# Shaping an antibody against a Bacillales PRD domain-containing protein

The target is a PRD domain-containing protein from Bacillales, possibly one domain of it: MDTLLERLEILEKSNVITENAKAICSKVIEQFVDEENASRYSMLITHLAMAVTRIERNETVYSPPDIIMNEVYLSSHFPAAVEKVAMIEKWMNGNFPEEERKFLYMHFVNVLSKP

The starting antibody Fv, numbered sequentially along each chain: VH: EVQLLESGGRLVQPGGSLTLSCAASGFTIIPYVMSWLRQAPGKGLEWVSGISDEDDSTYYAASVKGRFTISRDNSKNTLYLQMNSLTADDTAVYYCAKAAFDFIPGSPFEYWGQGTLVTVSS VL: DIQMTQSPSTLSASVGDRVNITCRASQSVLSDLAWYQQKPGKAPKFLMYKASTLQTGVPSRFSGSGSGTEFTLTISSLQPDDFATYYCQHSYSLPLTFGQGTKVEIK

Predicted structure:
Amino acid sequence: MDTLLERLEILEKSNVITENAKAICSKVIEQFVDEENASRYSMLITHLAMAVTRIERNETVYSPPDIIMNEVYLSSHFPAAVEKVAMIEKWMNGNFPEEERKFLYMHFVNVLSKP
Amino acid sequence: EVQLLESGGRLVQPGGSLTLSCAASGFTIIPYVMSWLRQAPGKGLEWVSGISDEDDSTYYAASVKGRFTISRDNSKNTLYLQMNSLTADDTAVYYCAKAAFDFIPGSPFEYWGQGTLVTVSS
Amino acid sequence: DIQMTQSPSTLSASVGDRVNITCRASQSVLSDLAWYQQKPGKAPKFLMYKASTLQTGVPSRFSGSGSGTEFTLTISSLQPDDFATYYCQHSYSLPLTFGQGTKVEIK
Repeated sequence: MDTLLERLEILEKSNVITENAKAICSKVIEQFVDEENASRYSMLITHLAMAVTRIERNETVYSPPDIIMNEVYLSSHFPAAVEKVAMIEKWMNGNFPEEERKFLYMHFVNVLSKP
Repeated sequence: EVQLLESGGRLVQPGGSLTLSCAASGFTIIPYVMSWLRQAPGKGLEWVSGISDEDDSTYYAASVKGRFTISRDNSKNTLYLQMNSLTADDTAVYYCAKAAFDFIPGSPFEYWGQGTLVTVSS
Repeated sequence: DIQMTQSPSTLSASVGDRVNITCRASQSVLSDLAWYQQKPGKAPKFLMYKASTLQTGVPSRFSGSGSGTEFTLTISSLQPDDFATYYCQHSYSLPLTFGQGTKVEIK
């Protein structure tokens, strides 16, 4: 819990992420993360902060490899991952580009697949 | 504005050791996958090693596994390659690179340094 | 390991020519293939990924095609800045491997 927030603080201070990206990620931590699952969210939270920042700065976005997305789309957790990303888009009052959605689906499928 | 600057390449005898450094400027390495690649004189490109920031997972080509160690110091914004048990086959220009995809070690390389020459000769 | 084989090794061409460079993978890499340009004494420059998606700032005369095991880089009208060595690289799995390169020369 505190480790995720400390990470976001470091990234913001280093100007890697925007203050708004930190705020969005803090809300995701509040809603989805507890002490038992916190370590599983580290990569997702970092990627989300970067994705929000890339959108705000009009930076280059990339699509993930096809081999990874084939596994993501076949996961039983894919519908839940889509739902989680849609919730974040509501909180942002905006939509991710499809490239960024794909990476977020990958991260959510990974988090949701862990016991 | 993004720059990667490798250093530490020099002439080394077979069996020797060497540490390469890569200083990043214009961005911070913290969230990115960083890699080393090499190119022997007159030859093609070879991926050598990669490191993810989040879990410090390290990845190596079979030709260097057990001899080379990749590491990073986020406070110095610097990537390292410790090279041991060097042979003539390790003679190359070594490039530091930033992967295009975050976290995923199987990624194309978006930014490259200008390289540092390592020569392994008796 | 996936072996990447480029052809031809060297290609002589004039300004204005259409140039095709072939890259073949020893097994399917889907569309997870990148292309780089390298000039003598310089680091490689990232041109495109996913076989056909151009990196920002790459001229539209560059295009890519293919999937599975066979890929082509095309320069529709060769310019003086395009004389270089071109490499393909799969991003499908570790270890990442590159083709041997195709040198595009004047004449």

All structures and binding effects here come from computational prediction, not laboratory measurement.

## The light chain along target residues 62 to 67

The predicted effect of light-chain Y49V on binding is negative. Tyr49, a framework residue, rests against target Tyr62 and hydrogen-bonds to the backbone of target Ser63. Valine is shorter and has no hydroxyl, which may explain the loss, but the modelled complex is too uncertain to show its contacts.

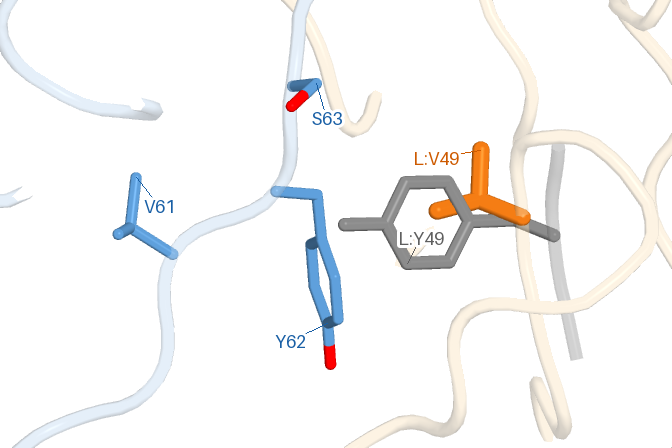
Light-chain Y49V, with the old side chain in gray, the new one in orange, and target Val61, Tyr62 and Ser63 in blue. In every panel, a dashed line is a polar contact in that particular model; the text counts only contacts that most of the models share.

In silico, light-chain D32G should sharply lower affinity. In CDR-L1, Asp32 touches target Pro65 and Asp66 and hydrogen-bonds to the backbone of Asp66 and Ile67. Glycine removes a negative charge close to Asp66, but also the side chain available for those bonds, which probably matter more. No reliable binding geometry emerges, and the starting design stays.

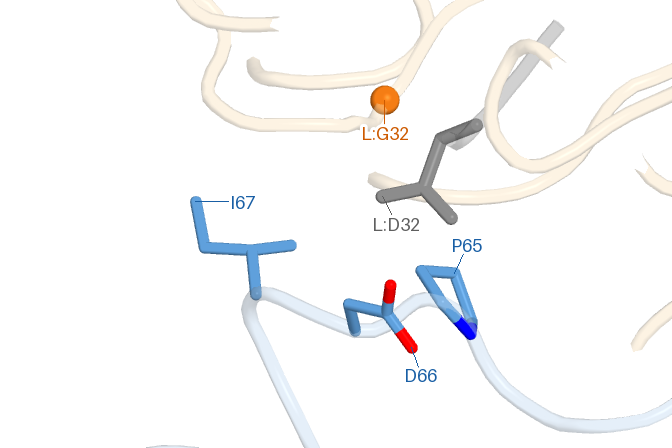
Light-chain D32G beside target Pro65, Asp66 and Ile67.

## The heavy-chain loops and their light-chain neighbors

Heavy-chain I30F+F101Y brings a predicted gain in binding. In CDR-H1, Phe30 keeps isoleucine's contact with target Leu11 and also reaches Arg7. In CDR-H3, Tyr101 sits against target Tyr62, Pro65 and Phe103, as phenylalanine does. Nearby, heavy-chain Asp53 loses its salt bridge to target Arg7, while heavy-chain Asp102 trades a hydrogen bond to target His47 for contact with Met50. Broader packing may outweigh the polar losses, though neither substitution can be credited alone. The pair becomes the best design so far.

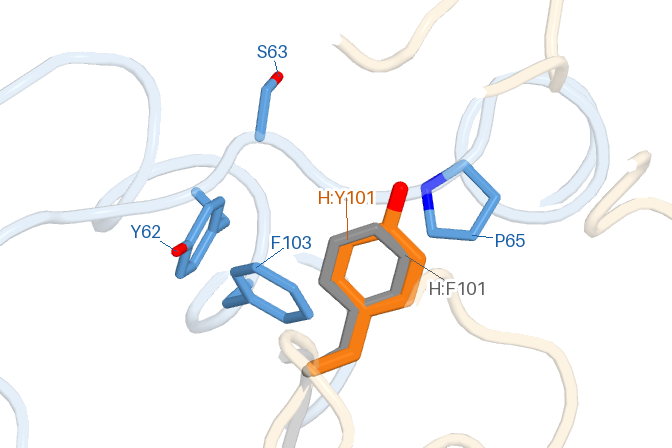
Heavy-chain F101Y among target Tyr62, Ser63, Pro65 and Phe103.

For heavy-chain A100L with light-chain D32M+K50H+Y92F, the computed effect is strongly unfavorable. Beforehand, heavy-chain Ala100 touches target Tyr62, and light-chain Tyr92 touches target Ile67. Light-chain Lys50 forms a salt bridge with target Asp66 and a hydrogen bond to the Pro64 backbone. The new contacts cannot be placed with confidence. Losing the polar bonds of Asp32 and Lys50 is a plausible cause, but four simultaneous substitutions leave that open.

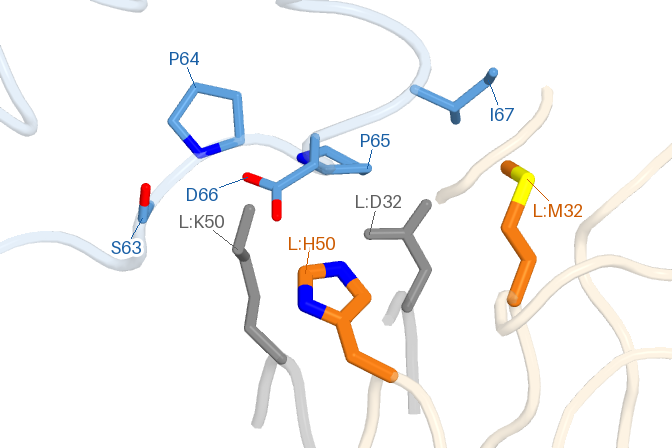
Light-chain K50H+D32M along target Ser63, Pro64, Pro65, Asp66 and Ile67.

The variant combining heavy-chain F30L+D102T+G106A with light-chain K50D is modelled as a severely compromised binder, with no dependable arrangement on the target. It removes the Phe30 ring, enlarges Gly106 beside target Pro65, and neutralizes Asp102, which forms a salt bridge with target Arg54. It also turns the lysine facing target Asp66 into an acid. Disrupting two charge pairs could account for the result.

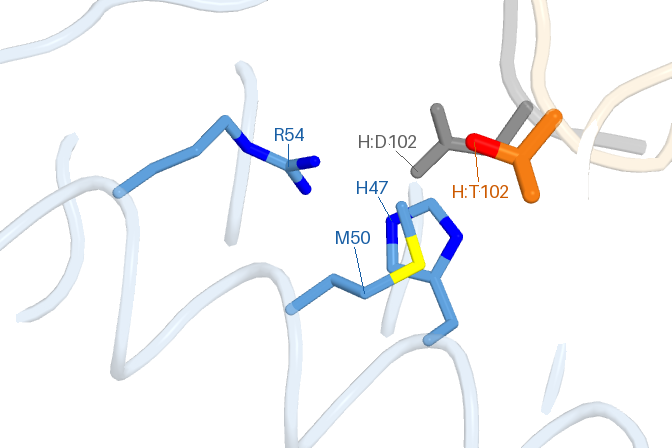
Heavy-chain D102T near target His47, Met50 and Arg54.

## The light chain around target Pro65

Judged against the best design so far, the light-chain S91N variant's predicted hold is neither firmer nor looser. Ser91 in CDR-L3 makes no lasting target contact, and asparagine only grazes target Pro65. Heavy-chain Tyr101 gains a hydrogen bond to the target's Ser63 backbone, while heavy-chain Glu54 loses contacts including its salt bridge to target Arg7. These shifts may cancel, and the variant is set aside.

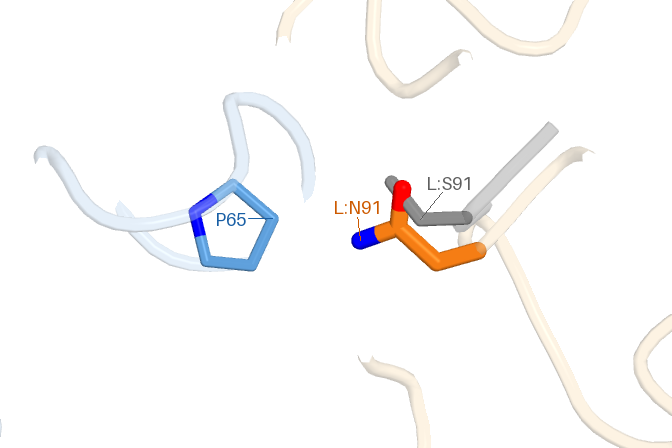
Light-chain S91N next to target Pro65.

The computed effect of light-chain Y49V, now in the design carrying heavy-chain I30F+F101Y, is neutral. Valine still touches target Tyr62 but gives up the Ser63 backbone bond. Heavy-chain Tyr101 picks up a bond to that backbone, something the original phenylalanine side chain cannot do. That may be why the same substitution is tolerated here, although it is not kept.

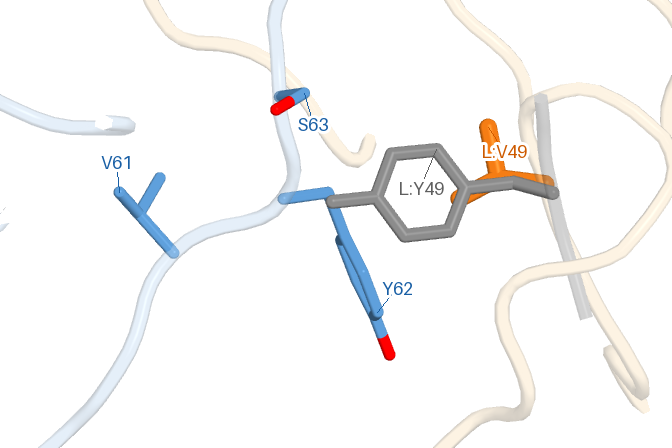
Light-chain Y49V beside target Val61, Tyr62 and Ser63.

In silico, light-chain D32N should greatly reduce affinity. Asparagine is almost the same size as aspartate and avoids the like charge near target Asp66, yet no trustworthy complex results. Together with D32G, this suggests that the target backbone at Asp66 and Ile67 prefers a carboxylate, whose two oxygens can both accept hydrogen bonds.

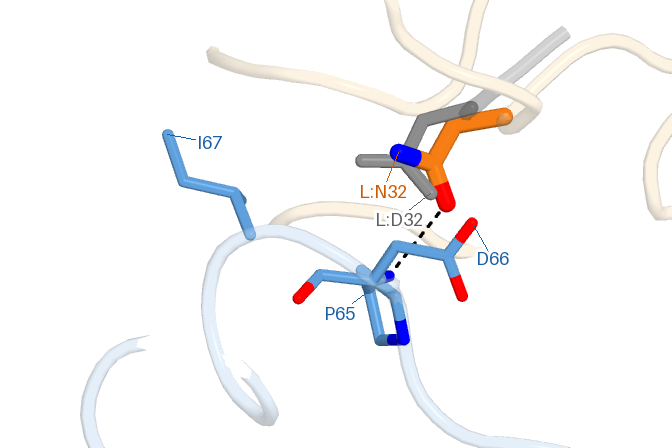
Light-chain D32N facing target Pro65, Asp66 and Ile67.

Light-chain L30R brings a large predicted loss in binding. Leu30 in CDR-L1 lies against target Asp66 and Ile67. Arginine keeps only the Asp66 contact and, despite its charge, forms no salt bridge there. Light-chain Asp32 also loses its bond to the Ile67 backbone, so leucine may both cover a hydrophobic patch and steady a neighboring hydrogen bond.

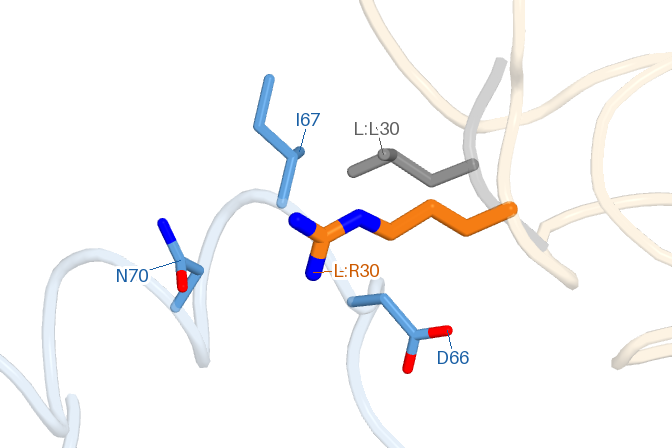
Light-chain L30R near target Asp66, Ile67 and Asn70.

## CDR-H3 and its surroundings

For heavy-chain Y101N, the modelled effect is unfavorable. Tyr101 spans target Tyr62, Pro65 and Phe103, whereas asparagine reaches only Phe103. A small polar side chain seems a poor match for this cluster of rings.

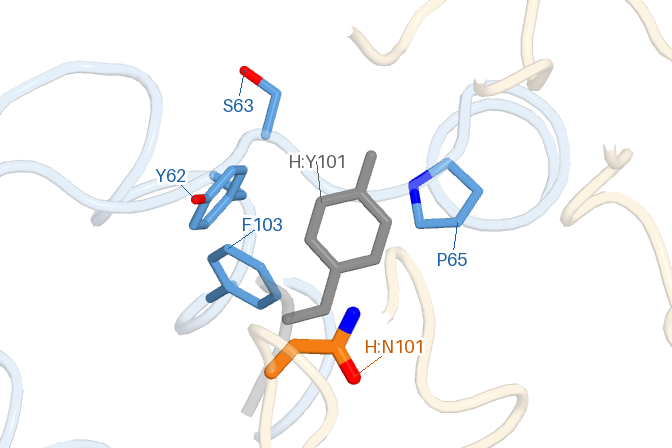
Heavy-chain Y101N among target Tyr62, Ser63, Pro65 and Phe103.

Heavy-chain Y101I behaves as a weaker binder in the prediction. Isoleucine retains target Pro65 and Phe103 but misses Tyr62. Hydrophobicity alone appears insufficient, and the reach and flat face of an aromatic ring probably count.

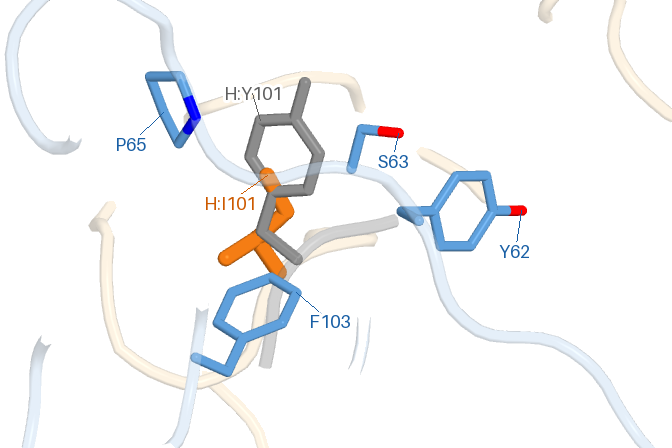
Heavy-chain Y101I among target Tyr62, Ser63, Pro65 and Phe103.

Compared with the best design so far, heavy-chain A100L has a firmer predicted hold. Leucine touches target Tyr62, as alanine does, but offers more nonpolar surface. Heavy-chain Tyr101 exchanges its Tyr62 contact for packing and a backbone hydrogen bond at target Ser63. This fit apparently outweighs the lost salt bridge between heavy-chain Asp102 and target Arg54. A100L is carried forward, and its result alone suggests that the earlier four-substitution variant suffers from its light-chain changes.

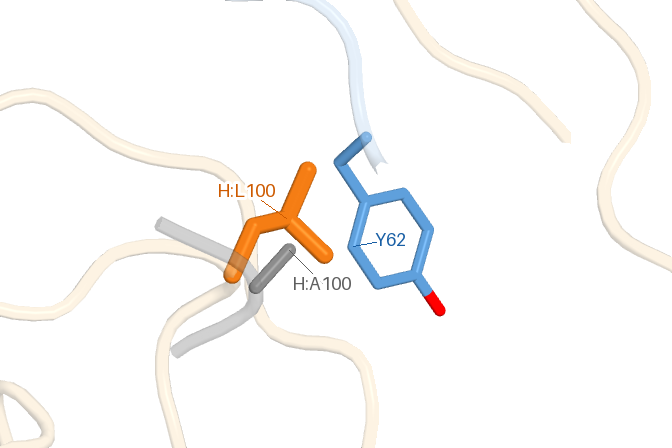
Heavy-chain A100L against target Tyr62.

The predicted effect of heavy-chain D55G+D102P+G106I with light-chain S91N is positive. In the heavy chain, Gly55 in CDR-H2 gives up aspartate's contact with target Met43. Pro102 stays against target His47 without the hydrogen bond, and Ile106 reaches target Ile68, where glycine only skims Pro65. Light-chain Asn91 brushes that same proline. Heavy-chain Tyr101 also regains target Tyr62, and heavy-chain Phe103 meets target His47. Proline may stiffen the loop while isoleucine adds hydrophobic packing, but their contributions are not separated. All four substitutions are kept.

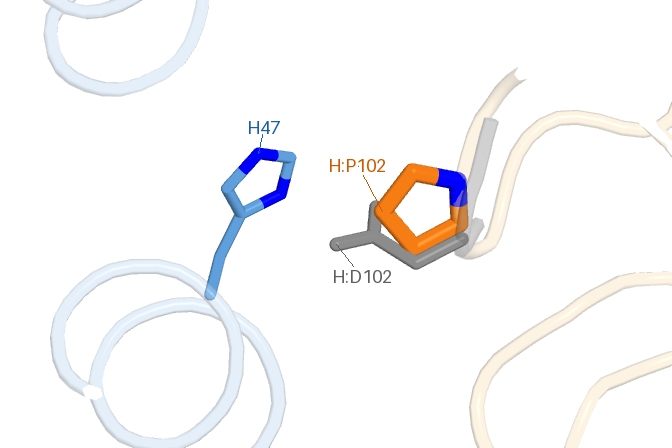
Heavy-chain D102P against target His47.

## CDR-H1 and the light-chain framework

In silico, heavy-chain F30W with light-chain Y49R should lower affinity steeply. Trp30 keeps phenylalanine's current contacts with target Arg7 and Thr46 and adds Leu11. Arg49 still touches target Tyr62 but loses both packing and the backbone bond at Ser63, and heavy-chain Glu110 no longer presses against Tyr62. Since valine sheds the same Ser63 contacts harmlessly when Tyr101 is present, those losses do not fully explain the drop. Either substitution could be responsible, and neither is kept.

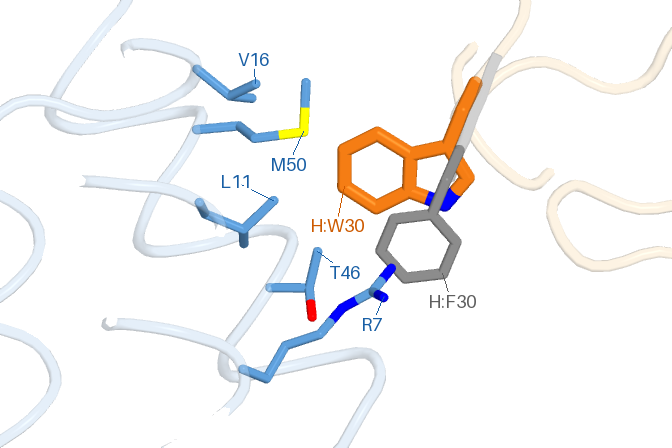
Heavy-chain F30W among target Arg7, Leu11, Val16, Thr46 and Met50.

## The whole interface

The best design overall carries heavy-chain I30F+D55G+A100L+F101Y+D102P+G106I and light-chain S91N. Its interface is confidently modelled, and it is predicted to bind far better than the starting design.

Its sequence: VH: EVQLLESGGRLVQPGGSLTLSCAASGFTIFPYVMSWLRQAPGKGLEWVSGISDEGDSTYYAASVKGRFTISRDNSKNTLYLQMNSLTADDTAVYYCAKALYPFIPISPFEYWGQGTLVTVSS VL: DIQMTQSPSTLSASVGDRVNITCRASQSVLSDLAWYQQKPGKAPKFLMYKASTLQTGVPSRFSGSGSGTEFTLTISSLQPDDFATYYCQHNYSLPLTFGQGTKVEIK

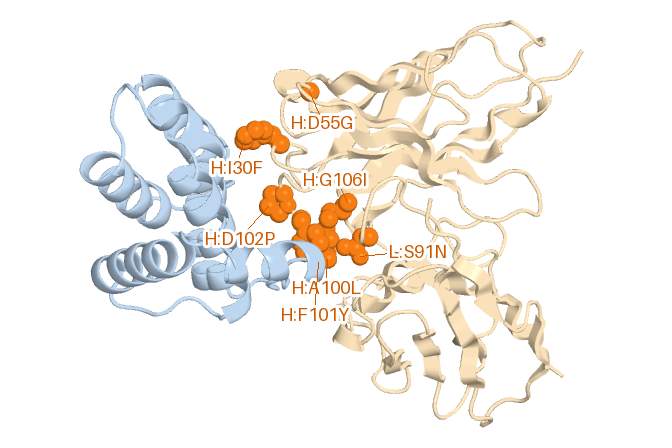
The final complex, with the target in pale blue, the binder in pale orange, and side chains that differ from the start as orange spheres.

The predictions favor a largely hydrophobic heavy-chain CDR-H3: leucine at 100 against target Tyr62, and an aromatic ring at 101 across target Tyr62, Pro65 and Phe103. Heavy-chain Phe30, Pro102 and Ile106 belong to favored combinations, though none is tested alone. Heavy-chain Phe103 and Ile104 supply further packing but are never varied.

In the light chain, the predictions favor aspartate at 32 for the backbone of target Asp66 and Ile67, and leucine at 30 against Ile67. Lys50 also looks worth keeping opposite target Asp66, although it is only replaced alongside other substitutions. Tyrosine is the safest choice at 49, where tolerance for valine depends on the rest of the design.

They argue against removing the ring at heavy-chain 101, and against redesigning by charge alone: neutralizing light-chain Asp32 or placing arginine at light-chain 30 looks sensible beside target Asp66, yet each carries a large predicted cost.